# Nanobody recognition of a putative zinc ribbon protein

The target is a putative zinc ribbon domain-containing protein from unclassified Bacteroidota.

Target sequence: MEKQICQSCGITLTEENKGLNADKSQNEEYCHYCFNYGEFTEPKMTLDLQIKKLSEMAISNFNLSEDEALTMAKKTLPKLKRWQH

Starting nanobody, numbered sequentially along the chain: QVQLVESVGGLVQPGDSLRLSCAASGPTDSVIAYAWFRQVPGKEREFVSHILWNGKTAYADSVEGRFTISRDSAKRTVYLQMNTLAPEDTAAYYCAARYNVYQSPYDPANVDSWGQGTLVTVSS

Predicted structure:
């Protein structure tokens, strides 16, 4: 079965980390860090801020250089549903 | 989901070398890192090595200098060259894939796809 990714931050969705809809059913598009009880947890988040956050995680967790982390984040995040307008 | 299939492992003598391979199929463009983990019965899976999409590598202290991870993008295959094998290297070896960077690469709980594992036995 193809794994889904959070359409806001890009984390792999699991049965444990899916966000909740307003009726408390599991949301299939967003993780619980980004979306809970029918609402985005950070409604003022921007794509630029999300790129910065992902880049910082890539540096700290995978010991990437700043350029490597930014390149990866700028390639992947704009494709996600939340950021396509 | 990416599917991972390890080569057959083996029984070897101390000091021997062995090369494992891991064939990846499916949506491999989503993979940001391939890794090897290993598990001694009764213990948790432990990180051995990873290789990132850009070729950057990392190794556990216990194998650095003896093991080399590599990949062939055209063949969608990841390799683990294991040199100077010792009895403490006896374990089931698992190929693993990661799709994102939000959590530590060294924790097996954060692996997104696992292979079935292959047994390497170094005689004592």
């Amino acid at each position: 079965m193809e794994k889904q990714i959070c359409q806001s931050c890009g984390i792999t969705l699991t049965e444990e980390n899916k966000g909740l809809n307003a009726d408390k059913s599991q949301n299939e598009e967003y993780c619980h860090y980004c979306f809970n009880y029918g609402e985005f947890t950070e409604p003022k988040m921007t794509l630029d801020l999300q790129i910065k956050k992902l880049s910082e995680m890539a540096i700290s967790n995978f010991n990437l250089s700043e350029d490597e982390a930014l390149t990866m984040a700028k390639k992947t995040l704009p494709k996600l549903k939340r950021w396509q307008h | 989901q990416v599917q991972l299939v390890e080569s057959v492992g083996g029984l070897v003598q101390p000091g021997d070398s062995l090369r494992l391979s891991c064939a990846a199929s499916g949506p491999t463009d989503s993979v940001i890192a391939y890794a090897w983990f290993r598990q001694v019965p009764g213990k948790e899976r432990e990180f051995v090595s990873h290789i990132l999409w850009n070729g950057k590598t990392a190794y556990a202290d216990s194998v650095e200098g003896r093991f080399t991870i590599s990949r062939d993008s055209a063949k969608r295959t990841v390799y683990l060259q294991m040199n100077t094998l010792a009895p403490e290297d006896t374990a089931a070896y698992y190929c693993a894939a990661r799709y994102n960077v939000y959590q530590s690469p060294y924790d097996p709980a954060n692996v997104d796809s696992w292979g079935q594992g292959t047994l390497v036995t170094v005689s004592s």

All structures and effects on binding described here are computed predictions, not measurements.

## Round 1: Pro105 to Ser

Pro105 to Ser, in the binder's CDR3, is a predicted loss for binding. Proline rests against target Phe62, whereas the serine variant cannot be placed reliably on the target. The ring may supply both a nonpolar surface and a useful restraint on the loop. The starting design remains the incumbent.

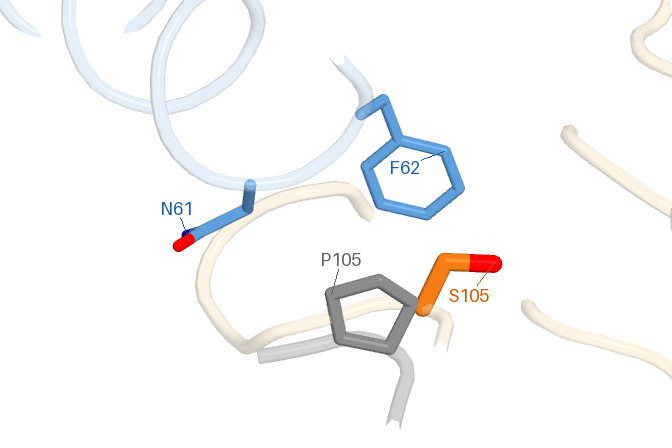
Pro105 to Ser near target Asn61 and Phe62, with the old side chain gray, the new one orange and target residues blue. In every panel, a dashed line is a polar contact in that particular model; the description keeps to bonds found in a majority of the models.

## Round 2: Val101 to Ile and Pro105 to Thr

For Val101 to Ile with Pro105 to Thr, the model expects binding to fall sharply. Val101 lies among target Leu54, Met57, Ala58, Phe62 and Met72, its backbone hydrogen-bonded to target Asn61. The variant has no dependable pose, so crowding by isoleucine cannot be separated from loss of the proline. Neither is kept.

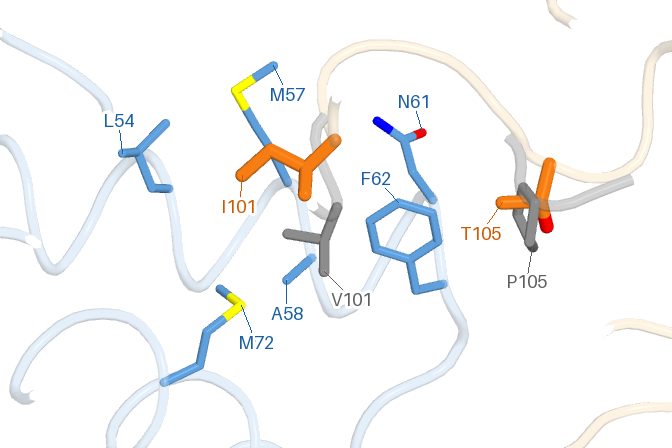
Val101 to Ile and Pro105 to Thr, with target Met57, Asn61, Phe62 and Met72.

## Round 3: Tyr102 to Phe and Asp112 to Asn

The predicted outcome of Tyr102 to Phe with Asp112 to Asn is a large gain in binding. The CDR3 ring gives up a hydrogen bond to the backbone of target Cys9 and shifts its contacts from target Cys9, Ile11 and Met57 to Gly10, Ala58, Met72 and Leu77, retaining Leu54.

Asn112 preserves the bond to target Thr12 and bonds more extensively to the backbone of target Lys3, plausibly because an amide can donate hydrogen bonds where a carboxylate cannot. Binder Tyr99 also engages target Glu2 and Ile5. The credit is shared, and both substitutions enter the incumbent.

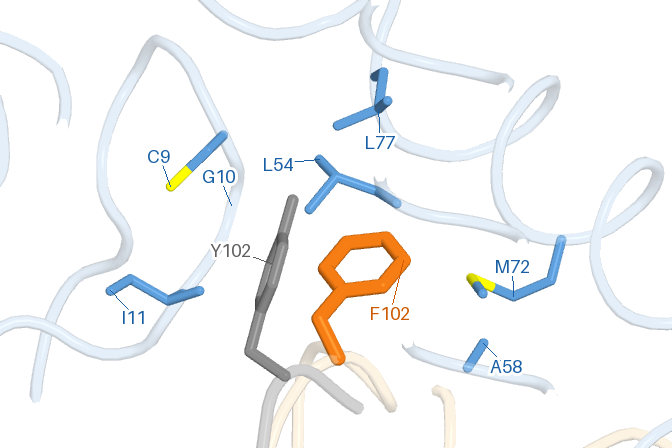
Tyr102 to Phe, with target Cys9, Gly10, Leu54, Met72 and Leu77.

## Round 4: Val101 to Ser

When introduced into this binder, Val101 to Ser is predicted to impair binding severely. Serine still reaches target Phe62 and Met72, but it probably covers these hydrophobic side chains poorly and brings a hydroxyl into nonpolar surroundings. Binder Trp53 also loses target Leu64. Valine stays.

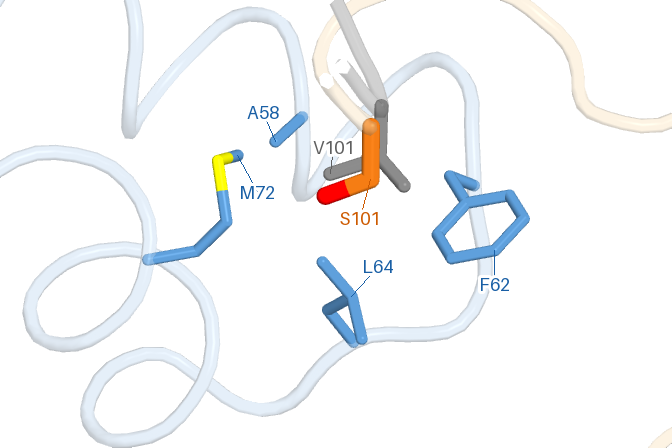
Val101 to Ser, with target Ala58, Phe62, Leu64 and Met72.

## Round 5: Ile32 to Leu

The Ile32 to Leu variant looks, in the model, like a better binder than the incumbent. This CDR1 residue keeps its contact with target Met72 and adds Thr76, while binder Phe102 trades target Ala58 for Met57. The isomers differ in branching, so a subtle change of fit is a plausible cause. Leu32 is carried forward.

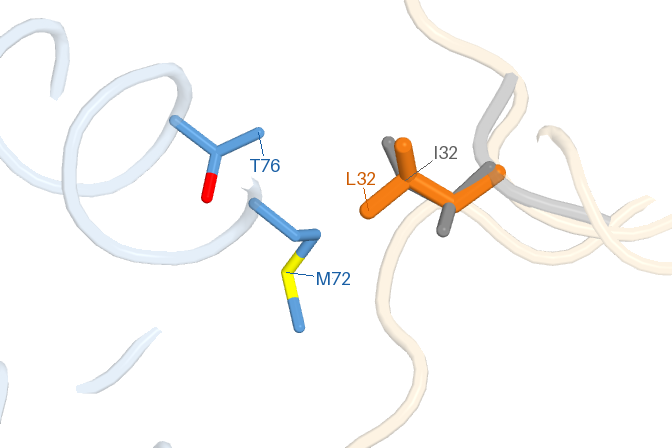
Ile32 to Leu beside target Met72 and Thr76.

## Round 6: Leu32 to Ile and Asn100 to Trp

Leu32 to Ile with Asn100 to Trp is a large predicted loss for binding. Position 32 touches the same target residues as before. In CDR3, Asn100 hydrogen-bonds to target Thr12 and the Gly10 backbone; tryptophan forfeits both bonds and spreads across target Ile5, Gly10, Thr76, Leu77 and Leu80. The wider contact apparently fails to compensate, although undoing round 5 probably contributes. Both are discarded.

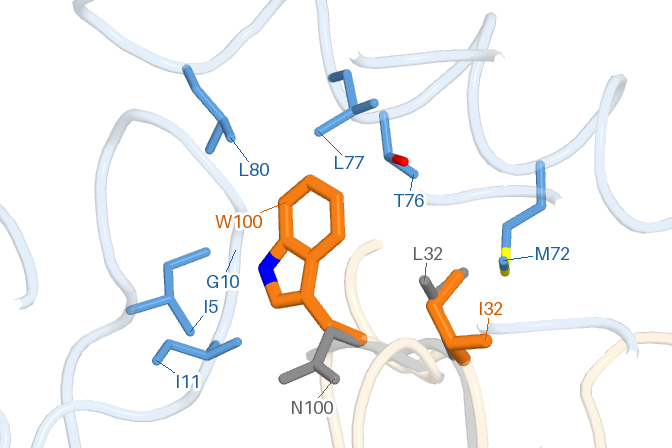
Leu32 to Ile and Asn100 to Trp, with target Ile5, Gly10, Met72, Thr76 and Leu80.

## Round 7: Ser104 to Gln

For Ser104 to Gln, the model expects binding to hold. Serine in CDR3 only grazes target Asn61, while glutamine lies against it and forms a hydrogen bond. That bond may be worth little more than the bonds to water it replaces. The incumbent is unchanged.

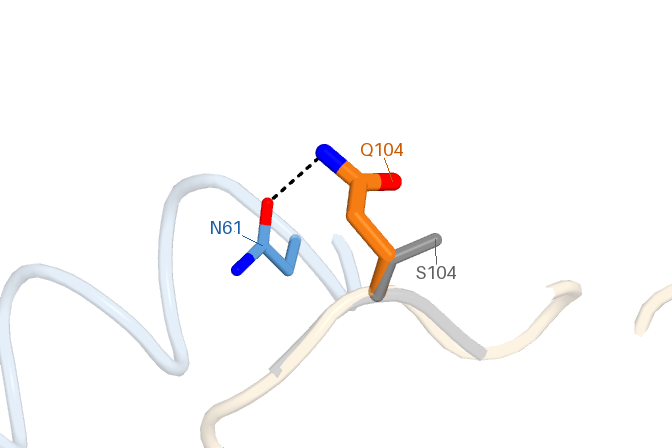
Ser104 to Gln beside target Asn61.

## Round 8: Trp53 to Arg and Lys56 to Ser

The computed outcome of Trp53 to Arg with Lys56 to Ser is a heavy loss of binding. In CDR2, Trp53 covers target Leu64 and Met72, while Lys56 forms a salt bridge with target Glu68 and a hydrogen bond to the Asn63 backbone. Neither replacement holds a lasting contact. Hydrophobic and polar anchors disappear together, leaving their shares unknown, and the pair is dropped.

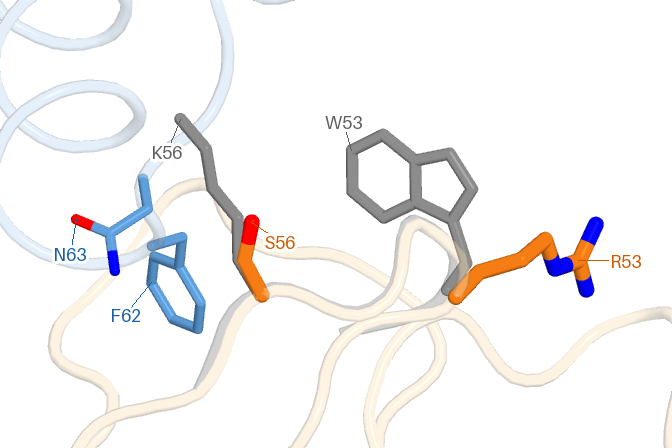
Trp53 to Arg and Lys56 to Ser near target Phe62 and Asn63, with the old binder superimposed on the new pose.

## Round 9: Tyr99 to Phe and Asn110 to Leu

Introduced together into CDR3, Tyr99 to Phe and Asn110 to Leu improve predicted binding. Phe99 stays against target Glu2 and Ile5 but loses the hydrogen bond to Glu2, which now bonds to binder Ser113 and the backbone of binder Val2. Leu110 retains the backbone bond to target Thr12 and adds nonpolar contact with it. Either change could be responsible, and both join the incumbent.

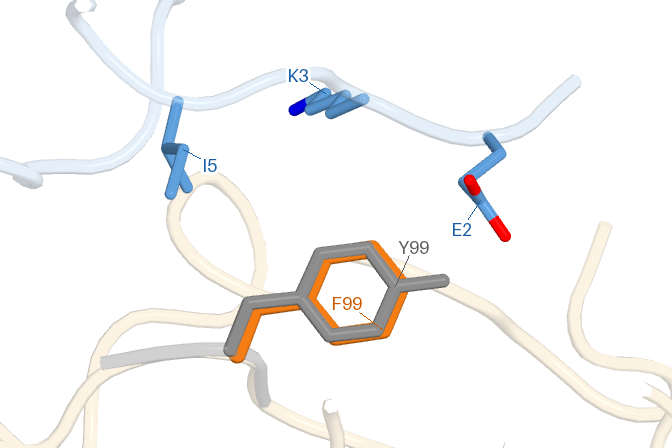
Tyr99 to Phe, with target Glu2, Lys3 and Ile5.

## Round 10: Phe99 to His and Asn100 to Trp

The variant with Phe99 to His and Asn100 to Trp looks like a far worse binder than the incumbent in the prediction. Histidine hydrogen-bonds to target Glu2 but lets go of Ile5. Tryptophan again sacrifices the bonds to target Gly10 and Thr12. Its presence in two large losses makes it the likelier cause, though it is never tested alone. Neither is retained.

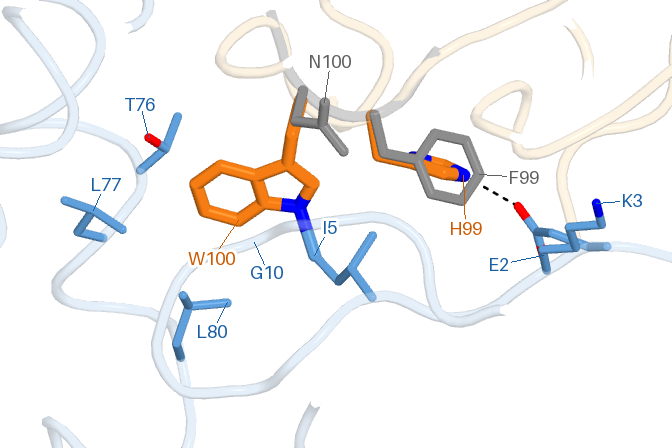
Phe99 to His and Asn100 to Trp, with target Glu2, Ile5, Gly10, Thr76 and Leu77.

## Round 11: Asn100 to Ala and Val101 to Pro

Asn100 to Ala with Val101 to Pro is a modelled loss for binding. Alanine touches target Gly10 but supplies neither of asparagine's hydrogen bonds. Proline maintains contact with target Phe62 and Met72, although it constrains the backbone. The missing bonds offer one explanation and altered loop geometry another. The incumbent stands.

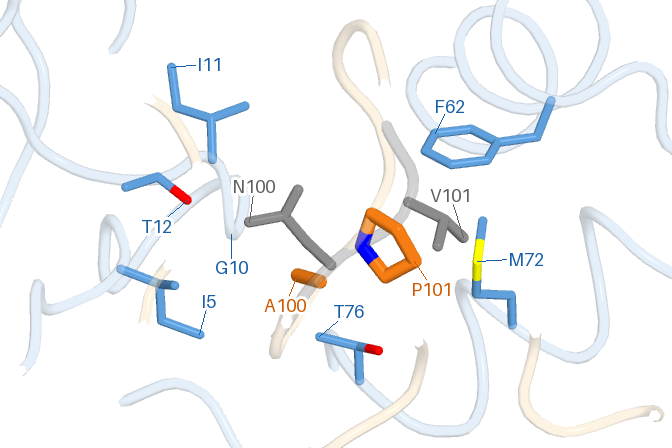
Asn100 to Ala and Val101 to Pro, with target Gly10, Thr12, Phe62 and Met72.

## Round 12: Phe102 to Tyr

For Phe102 to Tyr, the model expects binding to stay about level. The ring exchanges target Ile11 and Leu77 for Met57, and the hydroxyl finds a partner in target Thr76. Either ring evidently suits the site, which suggests that Asn112 mattered in round 3, although the binder has since changed. Phe102 remains.

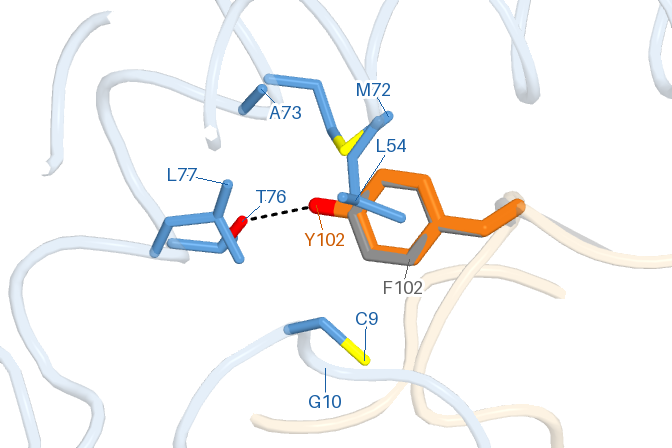
Phe102 to Tyr, with target Gly10, Leu54, Met72, Thr76 and Leu77.

## Round 13: Asn54 to Gly and Arg98 to Gln

The expected outcome of Asn54 to Gly with Arg98 to Gln is a large loss of binding. Glycine removes a CDR2 hydrogen bond to target Glu68 and may loosen the loop; binder Trp53 slips from target Leu64 and picks up Thr71. Position 98, in CDR3, only brushes target Phe62 before and after, so contacts say little about its part. Both are rejected.

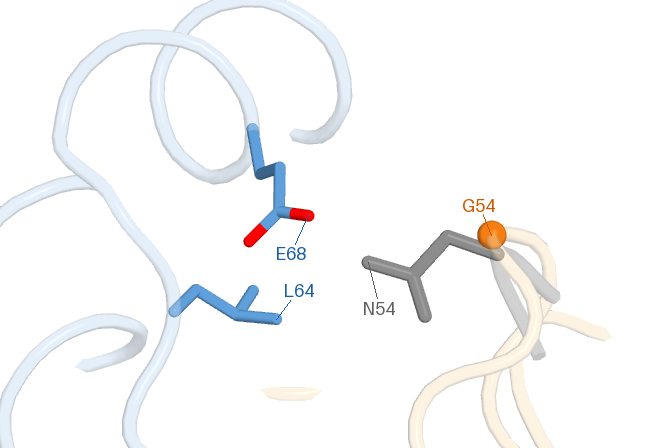
Asn54 to Gly near target Leu64 and Glu68.

## Round 14: Leu52 to Met and Ala109 to Asp

In this binder, Leu52 to Met with Ala109 to Asp is predicted to impair binding. Methionine in CDR2 adds target Leu64 to the existing Phe62 contact. Aspartate in CDR3 gains a salt bridge to target Lys3 and touches Thr14, but also approaches the negative Glu16. Repulsion there, or the cost of ordering a flexible methionine, may outweigh the additions. Neither is adopted.

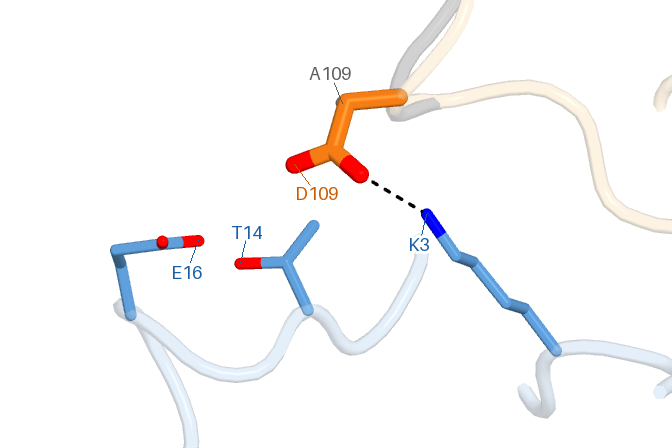
Ala109 to Asp among target Lys3, Thr14 and Glu16.

## Round 15: Phe102 to Trp and Pro105 to Val

The variant with Phe102 to Trp and Pro105 to Val is modelled as a much worse binder than the incumbent. Tryptophan gains target Ala58 but loses Ile11, Leu77 and the backbone bond to Asn61. Valine keeps target Phe62 but loses Asn61, and binder His50 parts from Phe62. An oversized ring, the missing proline, or both may displace the loop. The incumbent is kept.

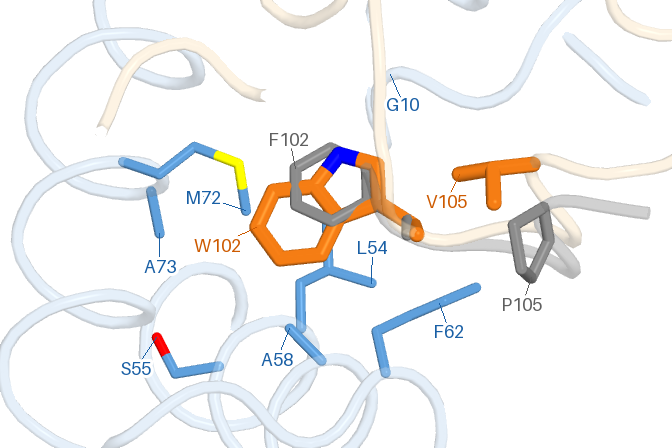
Phe102 to Trp and Pro105 to Val, with target Gly10, Leu54, Ala58, Phe62 and Met72.

## Round 16: Ser104 to Asp

Ser104 to Asp is predicted to be binding-neutral. Like serine, aspartate makes only glancing contact with target Asn61. Together with round 7, this suggests a peripheral position that tolerates varied polar side chains. Serine stays.

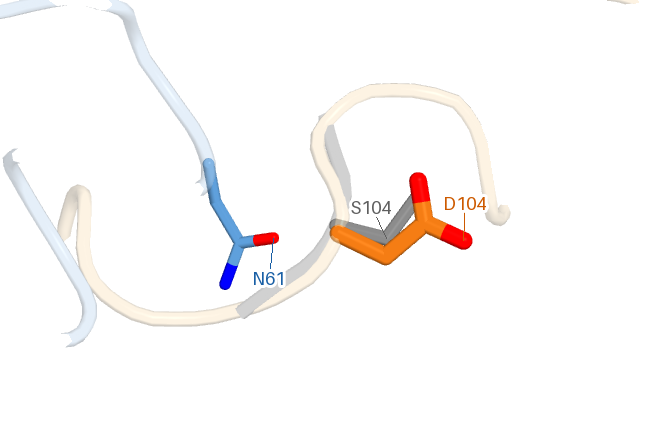
Ser104 to Asp beside target Asn61.

## Round 17: Phe99 to Tyr and Val101 to Tyr

For Phe99 to Tyr with Val101 to Tyr, the model expects binding to drop steeply. Tyr99 regains its hydrogen bond to target Glu2, while binder Val2 loses its own. Tyr101 extends beyond target Phe62 and Met72 to Leu64, which binder Trp53 relinquishes. The large ring may crowd CDR2, though the reversal at 99 could contribute. Neither is carried forward.

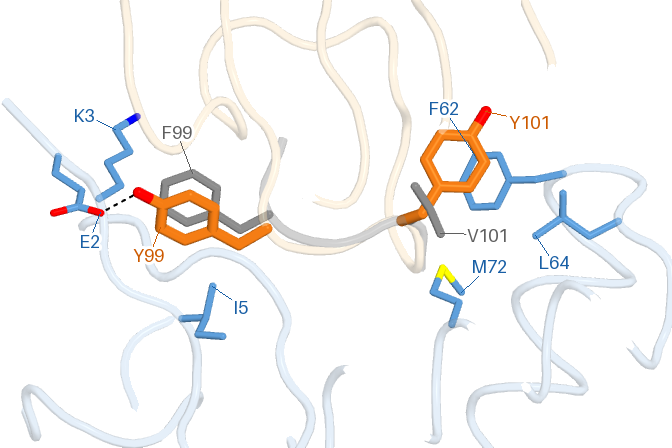
Phe99 to Tyr and Val101 to Tyr, with target Glu2, Ile5, Phe62, Leu64 and Met72.

## Round 18: Leu32 to Ala and Phe102 to Tyr

The predicted outcome of Leu32 to Ala with Phe102 to Tyr is no real change in binding. Alanine scarcely reaches target Met72, and tyrosine again hydrogen-bonds to target Thr76. Bulk at 32 thus seems dispensable, at least alongside Tyr102, and the contacts do not fully explain leucine's earlier advantage over isoleucine. The incumbent persists.

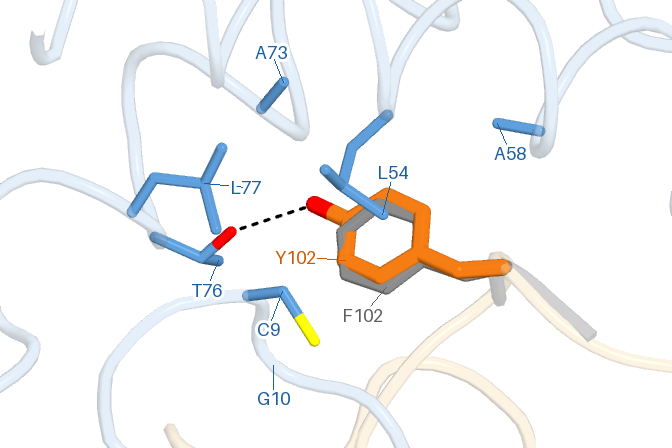
Phe102 to Tyr, with target Gly10, Leu54, Ala58 and Thr76.

## Round 19: Lys56 to His and Ala109 to Leu

When introduced together, Lys56 to His and Ala109 to Leu have no appreciable effect on predicted binding. Histidine replaces the salt bridge to target Glu68 with a hydrogen bond and gives up the Asn63 backbone. Leu109 preserves the backbone bond to target Lys3 and adds nothing. A neutral partner for Glu68 may therefore suffice. The incumbent is not replaced.

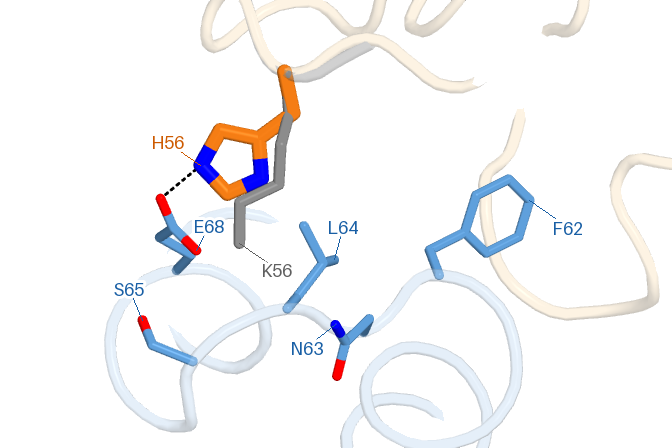
Lys56 to His, with target Phe62, Asn63 and Glu68.

## What the target asks of a binder

The best design is the incumbent from round 9, carrying Ile32 to Leu, Tyr99 to Phe, Tyr102 to Phe, Asn110 to Leu and Asp112 to Asn. Its interface is modelled with confidence, and its predicted binding is far better than that of the starting design.

Final sequence: QVQLVESVGGLVQPGDSLRLSCAASGPTDSVLAYAWFRQVPGKEREFVSHILWNGKTAYADSVEGRFTISRDSAKRTVYLQMNTLAPEDTAAYYCAARFNVFQSPYDPALVNSWGQGTLVTVSS

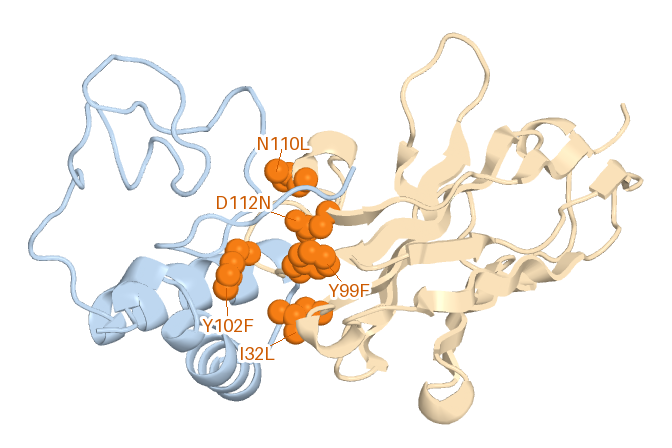
The final complex, with the target pale blue, the binder pale orange and side chains that differ from the start as orange spheres.

Against the target's helical hydrophobic surface of Leu54, Phe62, Met72 and Leu77, the predictions favor closely fitted side chains: valine at binder position 101, phenylalanine or tyrosine at 102, and proline at 105. They also favor leucine over isoleucine at 32. In CDR2, the preferred designs keep Trp53 over target Leu64 and Met72, with hydrogen-bond donors at 54 and 56 facing target Glu68.

Along the target's N-terminal loops, the predictions favor amides at binder positions 100 and 112, which bond to target Thr12 and the backbones of Gly10 and Lys3. Nonpolar Phe99 and Leu110 are favored as a pair, against target Ile5 and Thr12.

The clearest substitution to avoid is serine at binder position 101 or 105. On the weaker evidence of paired changes, the predictions also disfavor tryptophan at 100 or 102, tyrosine at 101, aspartate at 109, and stripping CDR2 of its anchors. Position 104 tolerates the polar residues tried, without any predicted benefit.